The starting design is an antibody Fv modelled against a YgiT-type zinc finger protein from Paenibacillaceae, where it sits mainly on two strands near the N-terminus and the loop joining them. All structures and binding effects here are computed rather than measured.

Target: MAVMKVRCARCGENVVLQVKQYIVNNAIAWSEAYSCVNCGNEVVSDDWGDQTPNEVRKAILEQEGEWELVILKHGENKSRFLRKLRDALSLTLQKVSDLCKKIPGTLIAGTFQEMLLLKIRLALPDEDISINRVK

Starting design: VH: QVQLVQSGAEVKKPGASVKVSCKAFGYGANEGVVHWVRQAPGQGLEWVGWISMDNGKTNYAQKFQGRVTMTRDTSISTAYMELSRLRSDDTAVYYCARPGSYHTGLAIWGQGTMVTVSS VL: DIQMTQSPSSVSASVGDRVTIACRASESIEDDLNWYQQRPGKAPQLLIYAADHLESGVPSRFSGSGSGTDFTLTINSLQPEDFATYYCQQDDKAPYTFGGGTKLEIK

Here is the predicted structure of the unmutated complex.
Amino acid sequence: MAVMKVRCARCGENVVLQVKQYIVNNAIAWSEAYSCVNCGNEVVSDDWGDQTPNEVRKAILEQEGEWELVILKHGENKSRFLRKLRDALSLTLQKVSDLCKKIPGTLIAGTFQEMLLLKIRLALPDEDISINRVK
Amino acid sequence: QVQLVQSGAEVKKPGASVKVSCKAFGYGANEGVVHWVRQAPGQGLEWVGWISMDNGKTNYAQKFQGRVTMTRDTSISTAYMELSRLRSDDTAVYYCARPGSYHTGLAIWGQGTMVTVSS
Amino acid sequence: DIQMTQSPSSVSASVGDRVTIACRASESIEDDLNWYQQRPGKAPQLLIYAADHLESGVPSRFSGSGSGTDFTLTINSLQPEDFATYYCQQDDKAPYTFGGGTKLEIK
Repeated sequence: MAVMKVRCARCGENVVLQVKQYIVNNAIAWSEAYSCVNCGNEVVSDDWGDQTPNEVRKAILEQEGEWELVILKHGENKSRFLRKLRDALSLTLQKVSDLCKKIPGTLIAGTFQEMLLLKIRLALPDEDISINRVK
Repeated sequence: QVQLVQSGAEVKKPGASVKVSCKAFGYGANEGVVHWVRQAPGQGLEWVGWISMDNGKTNYAQKFQGRVTMTRDTSISTAYMELSRLRSDDTAVYYCARPGSYHTGLAIWGQGTMVTVSS
Repeated sequence: DIQMTQSPSSVSASVGDRVTIACRASESIEDDLNWYQQRPGKAPQLLIYAADHLESGVPSRFSGSGSGTDFTLTINSLQPEDFATYYCQQDDKAPYTFGGGTKLEIK
């Protein structure tokens, strides 16, 4: 969970916004919440879609770190692996094929929840895939 | 993205009042606070106050306390700043502004409203 | 009220120069310091928030630093569009006061 300083929507005083990513229905979601000590306003919001807002994602990366998805082998059916990766990343097959050349090794990096979602979607044996903190 | 559009220029005599409007467009137009900042010709920026679009609560700089009134009309997503008992040193451009979604800095500004007070 | 003192009040510089502008608060404001650019006849535009965070769409040649009472805006490799007036503002405690401004002029 990361924190950001924002203004209370009701009274304009500074508040600490708590933000986090999580996975729901095979997609990245994020939550935003604060409680204002000045006026008592309480805000809880959950949203999902194409992308976590850039500022929220940046705060999560800064405070929770960057994570890498390491793959040792892509399984027996390379074509199936490439389709799963294309669908998960919304890339062309050309770009996904180029990314696959990094195996064995670090495929991609991002937030922990982004790496976890990709790991779930790829469905490789646990001994062939891991999520490691970069720093 | 919120956009702010202000009312047109005003010319007033000393002792009169002026009411400047700031209409918000876009997602979140009726949420959060609207700040008012003024700038006399050739001078720096001066914070006047803010109003909450949520509940109409206000916070005014002491200098303007008793002469400024901020209101809002959520049915048209519009904030107002009224300055009474005008004097020549109230001649300025009056801006409305809003903070960004994930920080406190004033990221969104109206185009400004020139208020001229002359006898 | 928290007073914000900017220095210098004006700077002459050339395209490609590195320019540094200072802002001092009369009491600690932690990192609650914003920087704005204002071109003649235009509304201010936010450059930096929370002392050192770059607003979306602002070129990376702008950077901010400092905390407490002493803050700095730096422009690396000055461009023609950077000739404007710059203001700091504290937003720790109302009234959210501005510095007096720094006019950056072409040499």

Numbering runs sequentially along each chain. Heavy-chain Trp50, Ser52 and Asp54 meet the target from Ala9 to Gly12, while heavy-chain Tyr102 and Thr104 lie against the strand from Met4 to Arg7 and its surroundings. Light-chain aspartates pair with target Lys5 and Arg7. Each variant is compared with its parent, the best design so far.

## Variant 1: heavy-chain His35Gln, light-chain Tyr96Arg

Binding under heavy-chain His35Gln and light-chain Tyr96Arg is predicted to be roughly preserved. In CDR-H1, glutamine only grazes target Arg7, as histidine does. In CDR-L3, the tyrosine's packing and hydrogen bond with Arg7 give way to a salt bridge with target Glu13, but the new positive charge sits near Arg7. Gains and losses may cancel, and the parent stays.

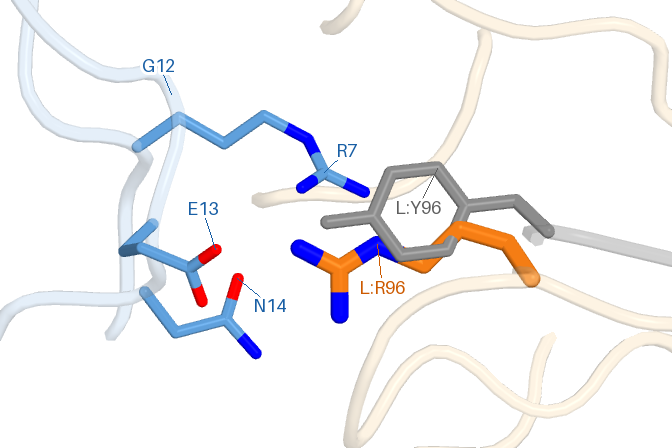
Light-chain Tyr96Arg near target Arg7 and Glu13, with the old side chain gray, the new one orange and target residues blue. In every panel, a dashed line is a polar contact in that particular model; only those that persist from model to model count as bonds in the text.

## Variant 2: heavy-chain Tyr102Phe

The binder receives heavy-chain Tyr102Phe, and the predicted outcome is a decline in binding. This CDR-H3 tyrosine packs against target Met4, Leu17, Glu32, Pro53, Glu55 and Val56, and hydrogen-bonds to Glu32. Phenylalanine keeps the ring without the hydroxyl, suggesting that the hydrogen bond matters, although the variant cannot be placed reliably. Tyrosine stays.

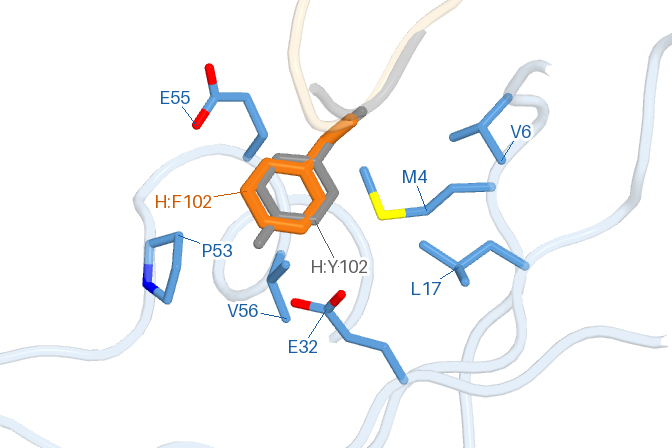
Heavy-chain Tyr102Phe among target Met4, Leu17, Glu32 and Val56.

## Variant 3: heavy-chain Ser52Phe

The heavy-chain Ser52Phe variant's affinity is estimated to be lower than the parent's. In CDR-H2, serine hydrogen-bonds to the backbone of target Ala9 and Arg10. A phenyl ring cannot make those bonds and may crowd the loop, though its position is uncertain. The substitution is dropped.

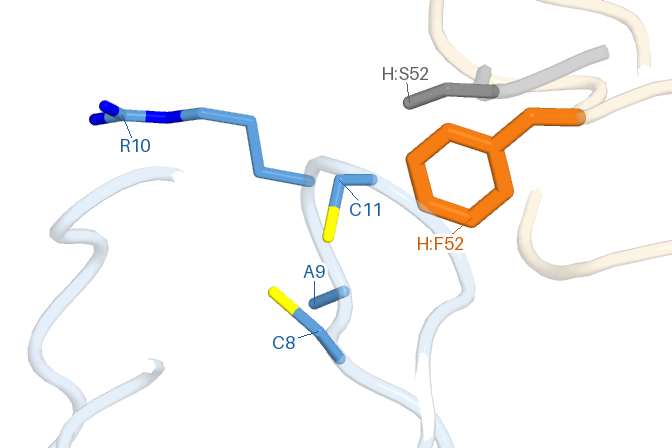
Heavy-chain Ser52Phe beside target Ala9, Arg10 and Cys11.

## Variant 4: heavy-chain Asn55Gln

Heavy-chain Asn55Gln is predicted to leave binding essentially unchanged. The longer CDR-H2 side chain rests against target Arg10, which asparagine hardly reaches. Elsewhere, light-chain His53 gains a hydrogen bond to target Glu62, while heavy-chain Ser52 loses its bond to target Ala9. The exchange appears even, and the parent is retained.

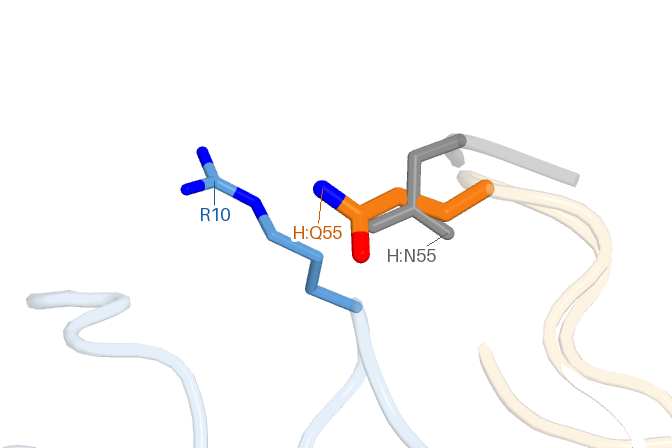
Heavy-chain Asn55Gln next to target Arg10.

## Variant 5: heavy-chain Ser52Ile and Tyr102Leu

Relative to the parent, heavy-chain Ser52Ile with Tyr102Leu is expected to bind far worse. Both remove a hydroxyl, one serving the target's loop backbone and the other target Glu32, and leucine also gives up the aromatic ring. No dependable structure emerges, and the loss cannot be divided between them. Neither is kept.

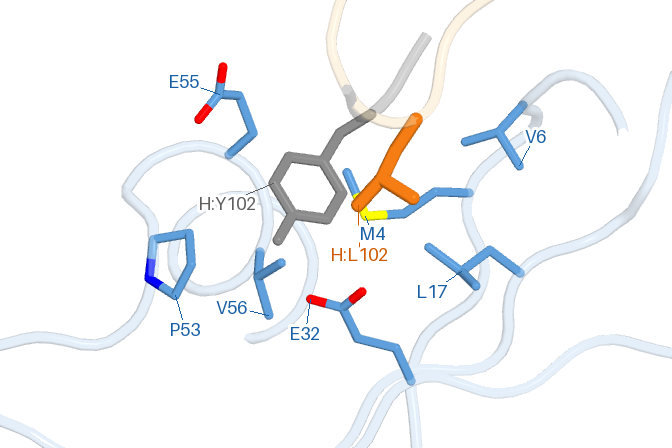
Heavy-chain Tyr102Leu, laid onto the parent's pose, near target Met4, Leu17 and Glu32.

## Variant 6: heavy-chain Thr104Gly

Binding under heavy-chain Thr104Gly is predicted to be impaired. This CDR-H3 threonine lies along target Lys5, Val6 and Arg7. Glycine offers that strand no side chain and may loosen the binder's loop, an inference from chemistry because the new pose is unresolved. Threonine remains.

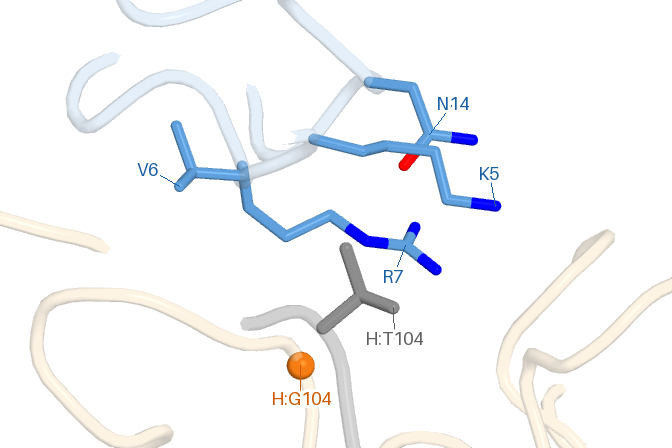
Heavy-chain Thr104Gly along target Lys5, Val6 and Arg7.

## Variant 7: heavy-chain Tyr102Trp

The substitution is heavy-chain Tyr102Trp, and the computed result is weaker binding. The modelled complex is too uncertain to read, but the larger ring probably cannot reproduce both tyrosine's fit and its hydrogen bond to target Glu32. Aromatic character alone seems insufficient, and the parent stands.

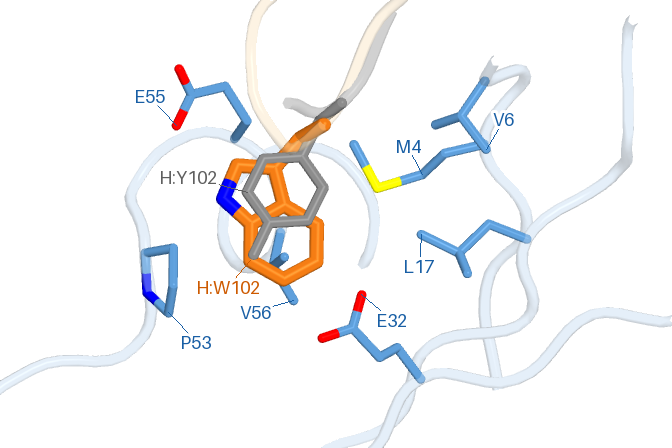
Heavy-chain Tyr102Trp with target Leu17, Glu32, Pro53 and Val56.

## Variant 8: heavy-chain Thr104Glu

The affinity of heavy-chain Thr104Glu is estimated to be close to the parent's. The binder, however, adopts a different pose. Where threonine lies along target Lys5 to Arg7, glutamate forms salt bridges with target Arg80 and Arg83. The result therefore does not show that the original site accepts a negative charge here. It is not carried forward.

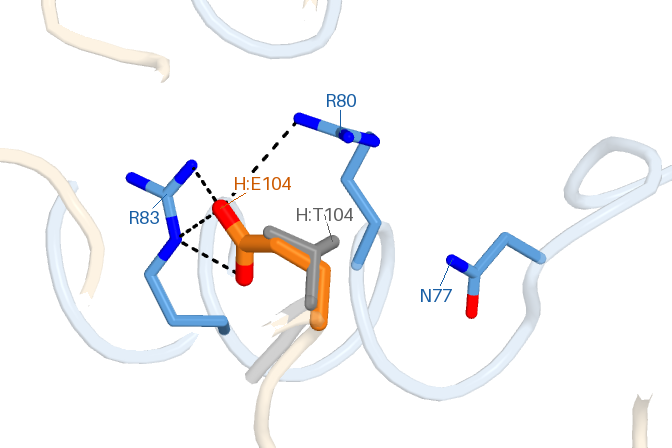
Heavy-chain Thr104Glu near target Arg80 and Arg83, with the parent laid onto the new pose.

## Variant 9: heavy-chain His35Tyr

Heavy-chain His35Tyr is predicted to strengthen binding. Histidine only brushes target Arg7, whereas tyrosine hydrogen-bonds to it and to the backbone of target Gly12. Its longer reach plausibly brings a polar group within bonding distance. Heavy-chain Pro99 also gains packing against Arg7 and light-chain Glu30 pairs with target Lys5, although heavy-chain Ser52 loses its bond to target Ala9. This variant becomes the parent.

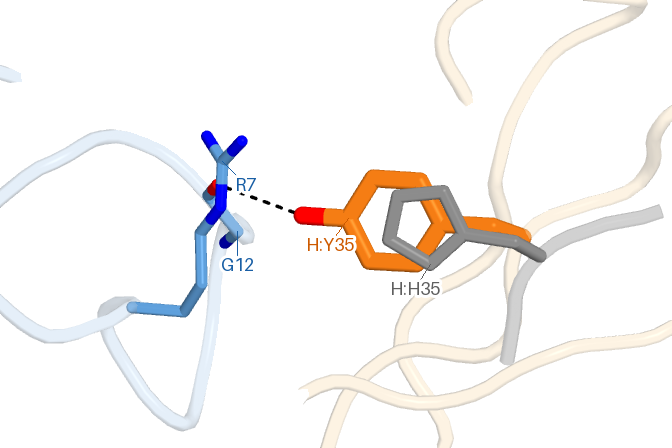
Heavy-chain His35Tyr beside target Arg7 and Gly12.

## Variant 10: heavy-chain Val33Glu and Trp50Leu

Compared with the parent, heavy-chain Val33Glu with Trp50Leu is predicted to bind far worse. The CDR-H1 valine rests against target Gly12 and the CDR-H2 tryptophan against target Cys11. Adding a charge and removing a broad ring may spoil this nonpolar packing, but there is no trustworthy pose, and neither substitution is tested alone. Both are discarded.

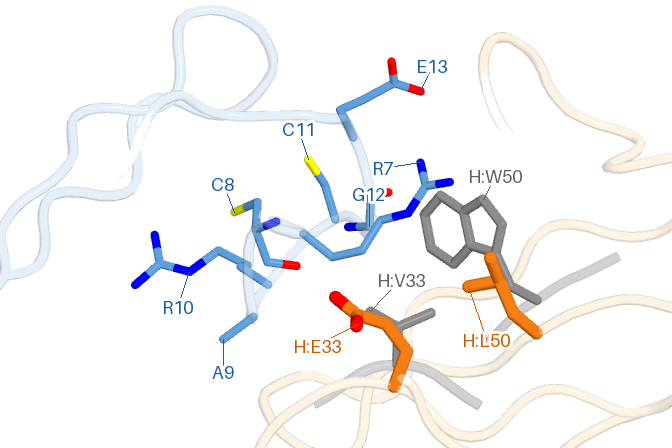
Heavy-chain Val33Glu and Trp50Leu around target Cys11, Gly12 and Glu13.

## Variant 11: heavy-chain Ser52Thr and Ser101Lys

Under heavy-chain Ser52Thr and Ser101Lys, predicted binding is improved. Threonine keeps serine's hydrogen bond to the backbone of target Arg10 and, with its extra methyl group, adds packing against Arg10 and Cys11. In CDR-H3, serine skims target Val6, and lysine skims both Val6 and Glu32. Heavy-chain Lys57 gains contact with target Cys11, while heavy-chain Val33 and Pro99 lose their packing. Threonine's contacts change more, but the gain can be assigned only to the pair. Both enter the new parent.

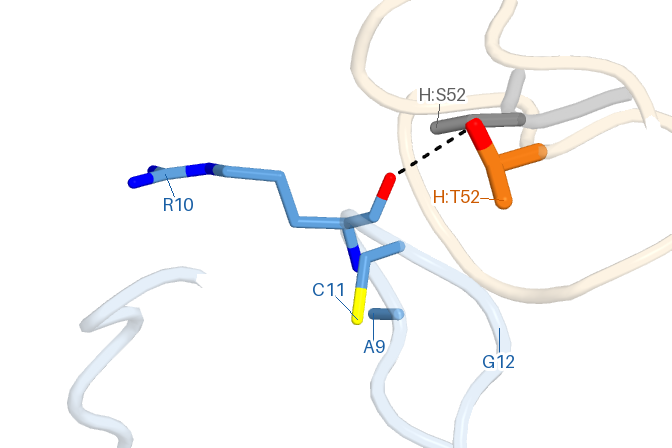
Heavy-chain Ser52Thr against target Ala9, Arg10 and Cys11.

## Variant 12: heavy-chain Asp54Phe and Asn55Leu

Heavy-chain Asp54Phe and Asn55Leu are made together, with no appreciable change in predicted binding. The aspartate's salt bridge to target Arg10 disappears, and both new side chains pack against that residue. Arginine has a hydrocarbon stem and a flat face, so nonpolar contact may compensate for the lost charge pair. The parent is kept.

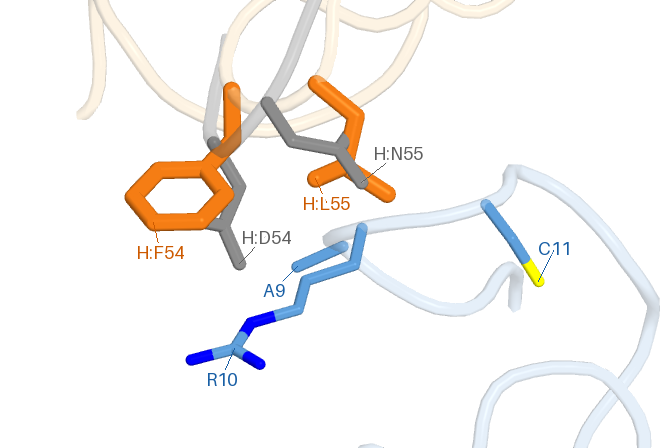
Heavy-chain Asp54Phe and Asn55Leu near target Arg10.

## Variant 13: heavy-chain Asn55Ser

The heavy-chain Asn55Ser variant has an estimated affinity similar to the parent's. Serine replaces a glancing contact with a hydrogen bond to the backbone of target Arg10. The new bond may merely repay the cost of displacing water. Asparagine stays.

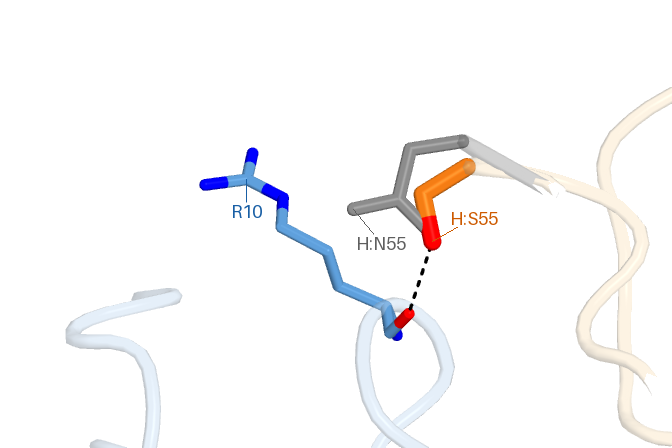
Heavy-chain Asn55Ser beside target Arg10.

## Variant 14: heavy-chain Tyr35His

Heavy-chain Tyr35His is predicted to weaken binding. The hydrogen bond to target Arg7 is lost, and histidine makes no consistent contact in its place. This reversal suggests that tyrosine's reach still matters after the other heavy-chain changes. Tyrosine is retained.

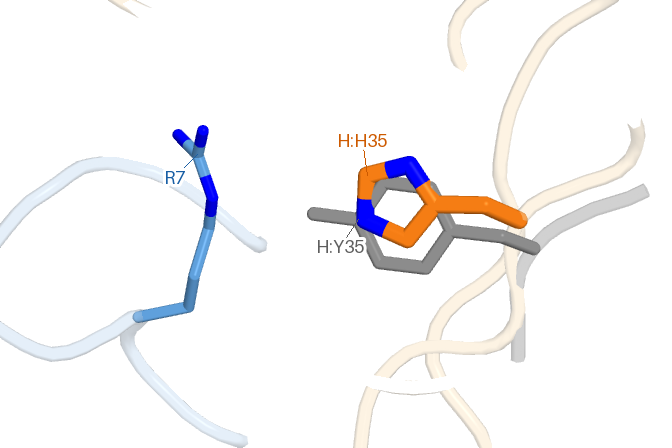
Heavy-chain Tyr35His next to target Arg7.

## Variant 15: heavy-chain Tyr102Thr

Relative to the parent, heavy-chain Tyr102Thr is expected to bind far worse. Threonine has a hydroxyl, but it is probably too short to reach target Glu32 or cover the patch around target Met4, Leu17 and Val56. No reliable pose is available to confirm this. The variant is set aside.

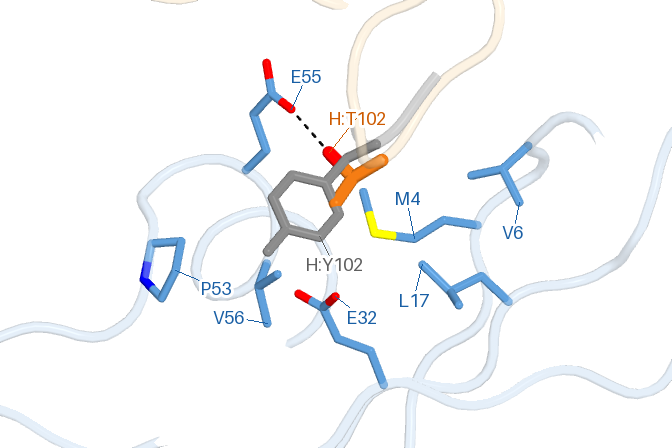
Heavy-chain Tyr102Thr among target Met4, Leu17, Glu32 and Val56.

## Variant 16: light-chain Tyr96Leu

Binding under light-chain Tyr96Leu is predicted to improve. Leucine gives up tyrosine's hydrogen bond and nearly all its packing with target Arg7, so the local contacts do not explain the gain. Neighbours may settle more favorably around the smaller residue. Heavy-chain Trp50 trades packing against target Cys11 for a hydrogen bond to its backbone and contact with target Glu13, while light-chain Asp92 gains a backbone hydrogen bond with target Asn14. The substitution is kept.

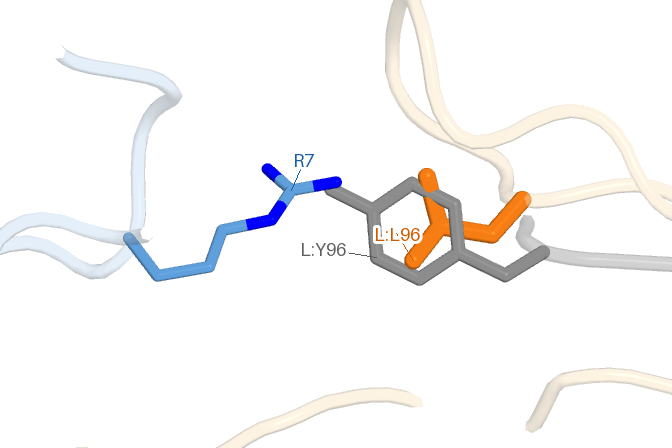
Light-chain Tyr96Leu beside target Arg7.

## What the predictions favor

The best design carries heavy-chain His35Tyr, Ser52Thr and Ser101Lys with light-chain Tyr96Leu. It is predicted to bind far better than the starting design, and its interface is modelled with confidence.

Final design: VH: QVQLVQSGAEVKKPGASVKVSCKAFGYGANEGVVYWVRQAPGQGLEWVGWITMDNGKTNYAQKFQGRVTMTRDTSISTAYMELSRLRSDDTAVYYCARPGKYHTGLAIWGQGTMVTVSS VL: DIQMTQSPSSVSASVGDRVTIACRASESIEDDLNWYQQRPGKAPQLLIYAADHLESGVPSRFSGSGSGTDFTLTINSLQPEDFATYYCQQDDKAPLTFGGGTKLEIK

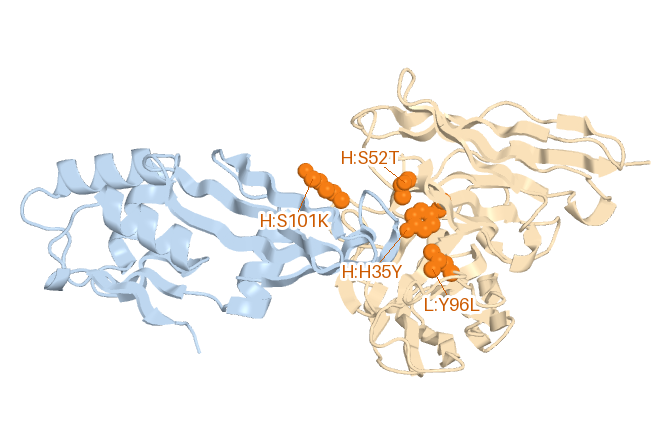
The final complex, with the target pale blue, the binder pale orange and side chains that differ from the start as orange spheres.

In CDR-H3, the predictions favor tyrosine at heavy-chain 102, where a ring covers a largely nonpolar patch and a hydroxyl reaches target Glu32. Every replacement tried fares worse. At heavy-chain 104, threonine suits the target strand, whereas glycine lowers predicted binding and glutamate changes the pose.

Around target Arg7, they favor a long hydrogen-bonding side chain, tyrosine, at heavy-chain 35, and leucine over tyrosine at light-chain 96. Acidic light-chain Glu30 and Asp32 pair with target Lys5, though neither is tested by substitution.

At the target loop from Ala9 to Cys11, they favor a small hydroxyl-bearing residue at heavy-chain 52, with threonine preferred when accompanied by heavy-chain Lys101. Bulky nonpolar residues at heavy-chain 52 are best avoided, as is the joint loss of packing from heavy-chain Val33 and Trp50. Heavy-chain 54 and 55, beside target Arg10, accept the substitutions tried with little predicted gain or loss.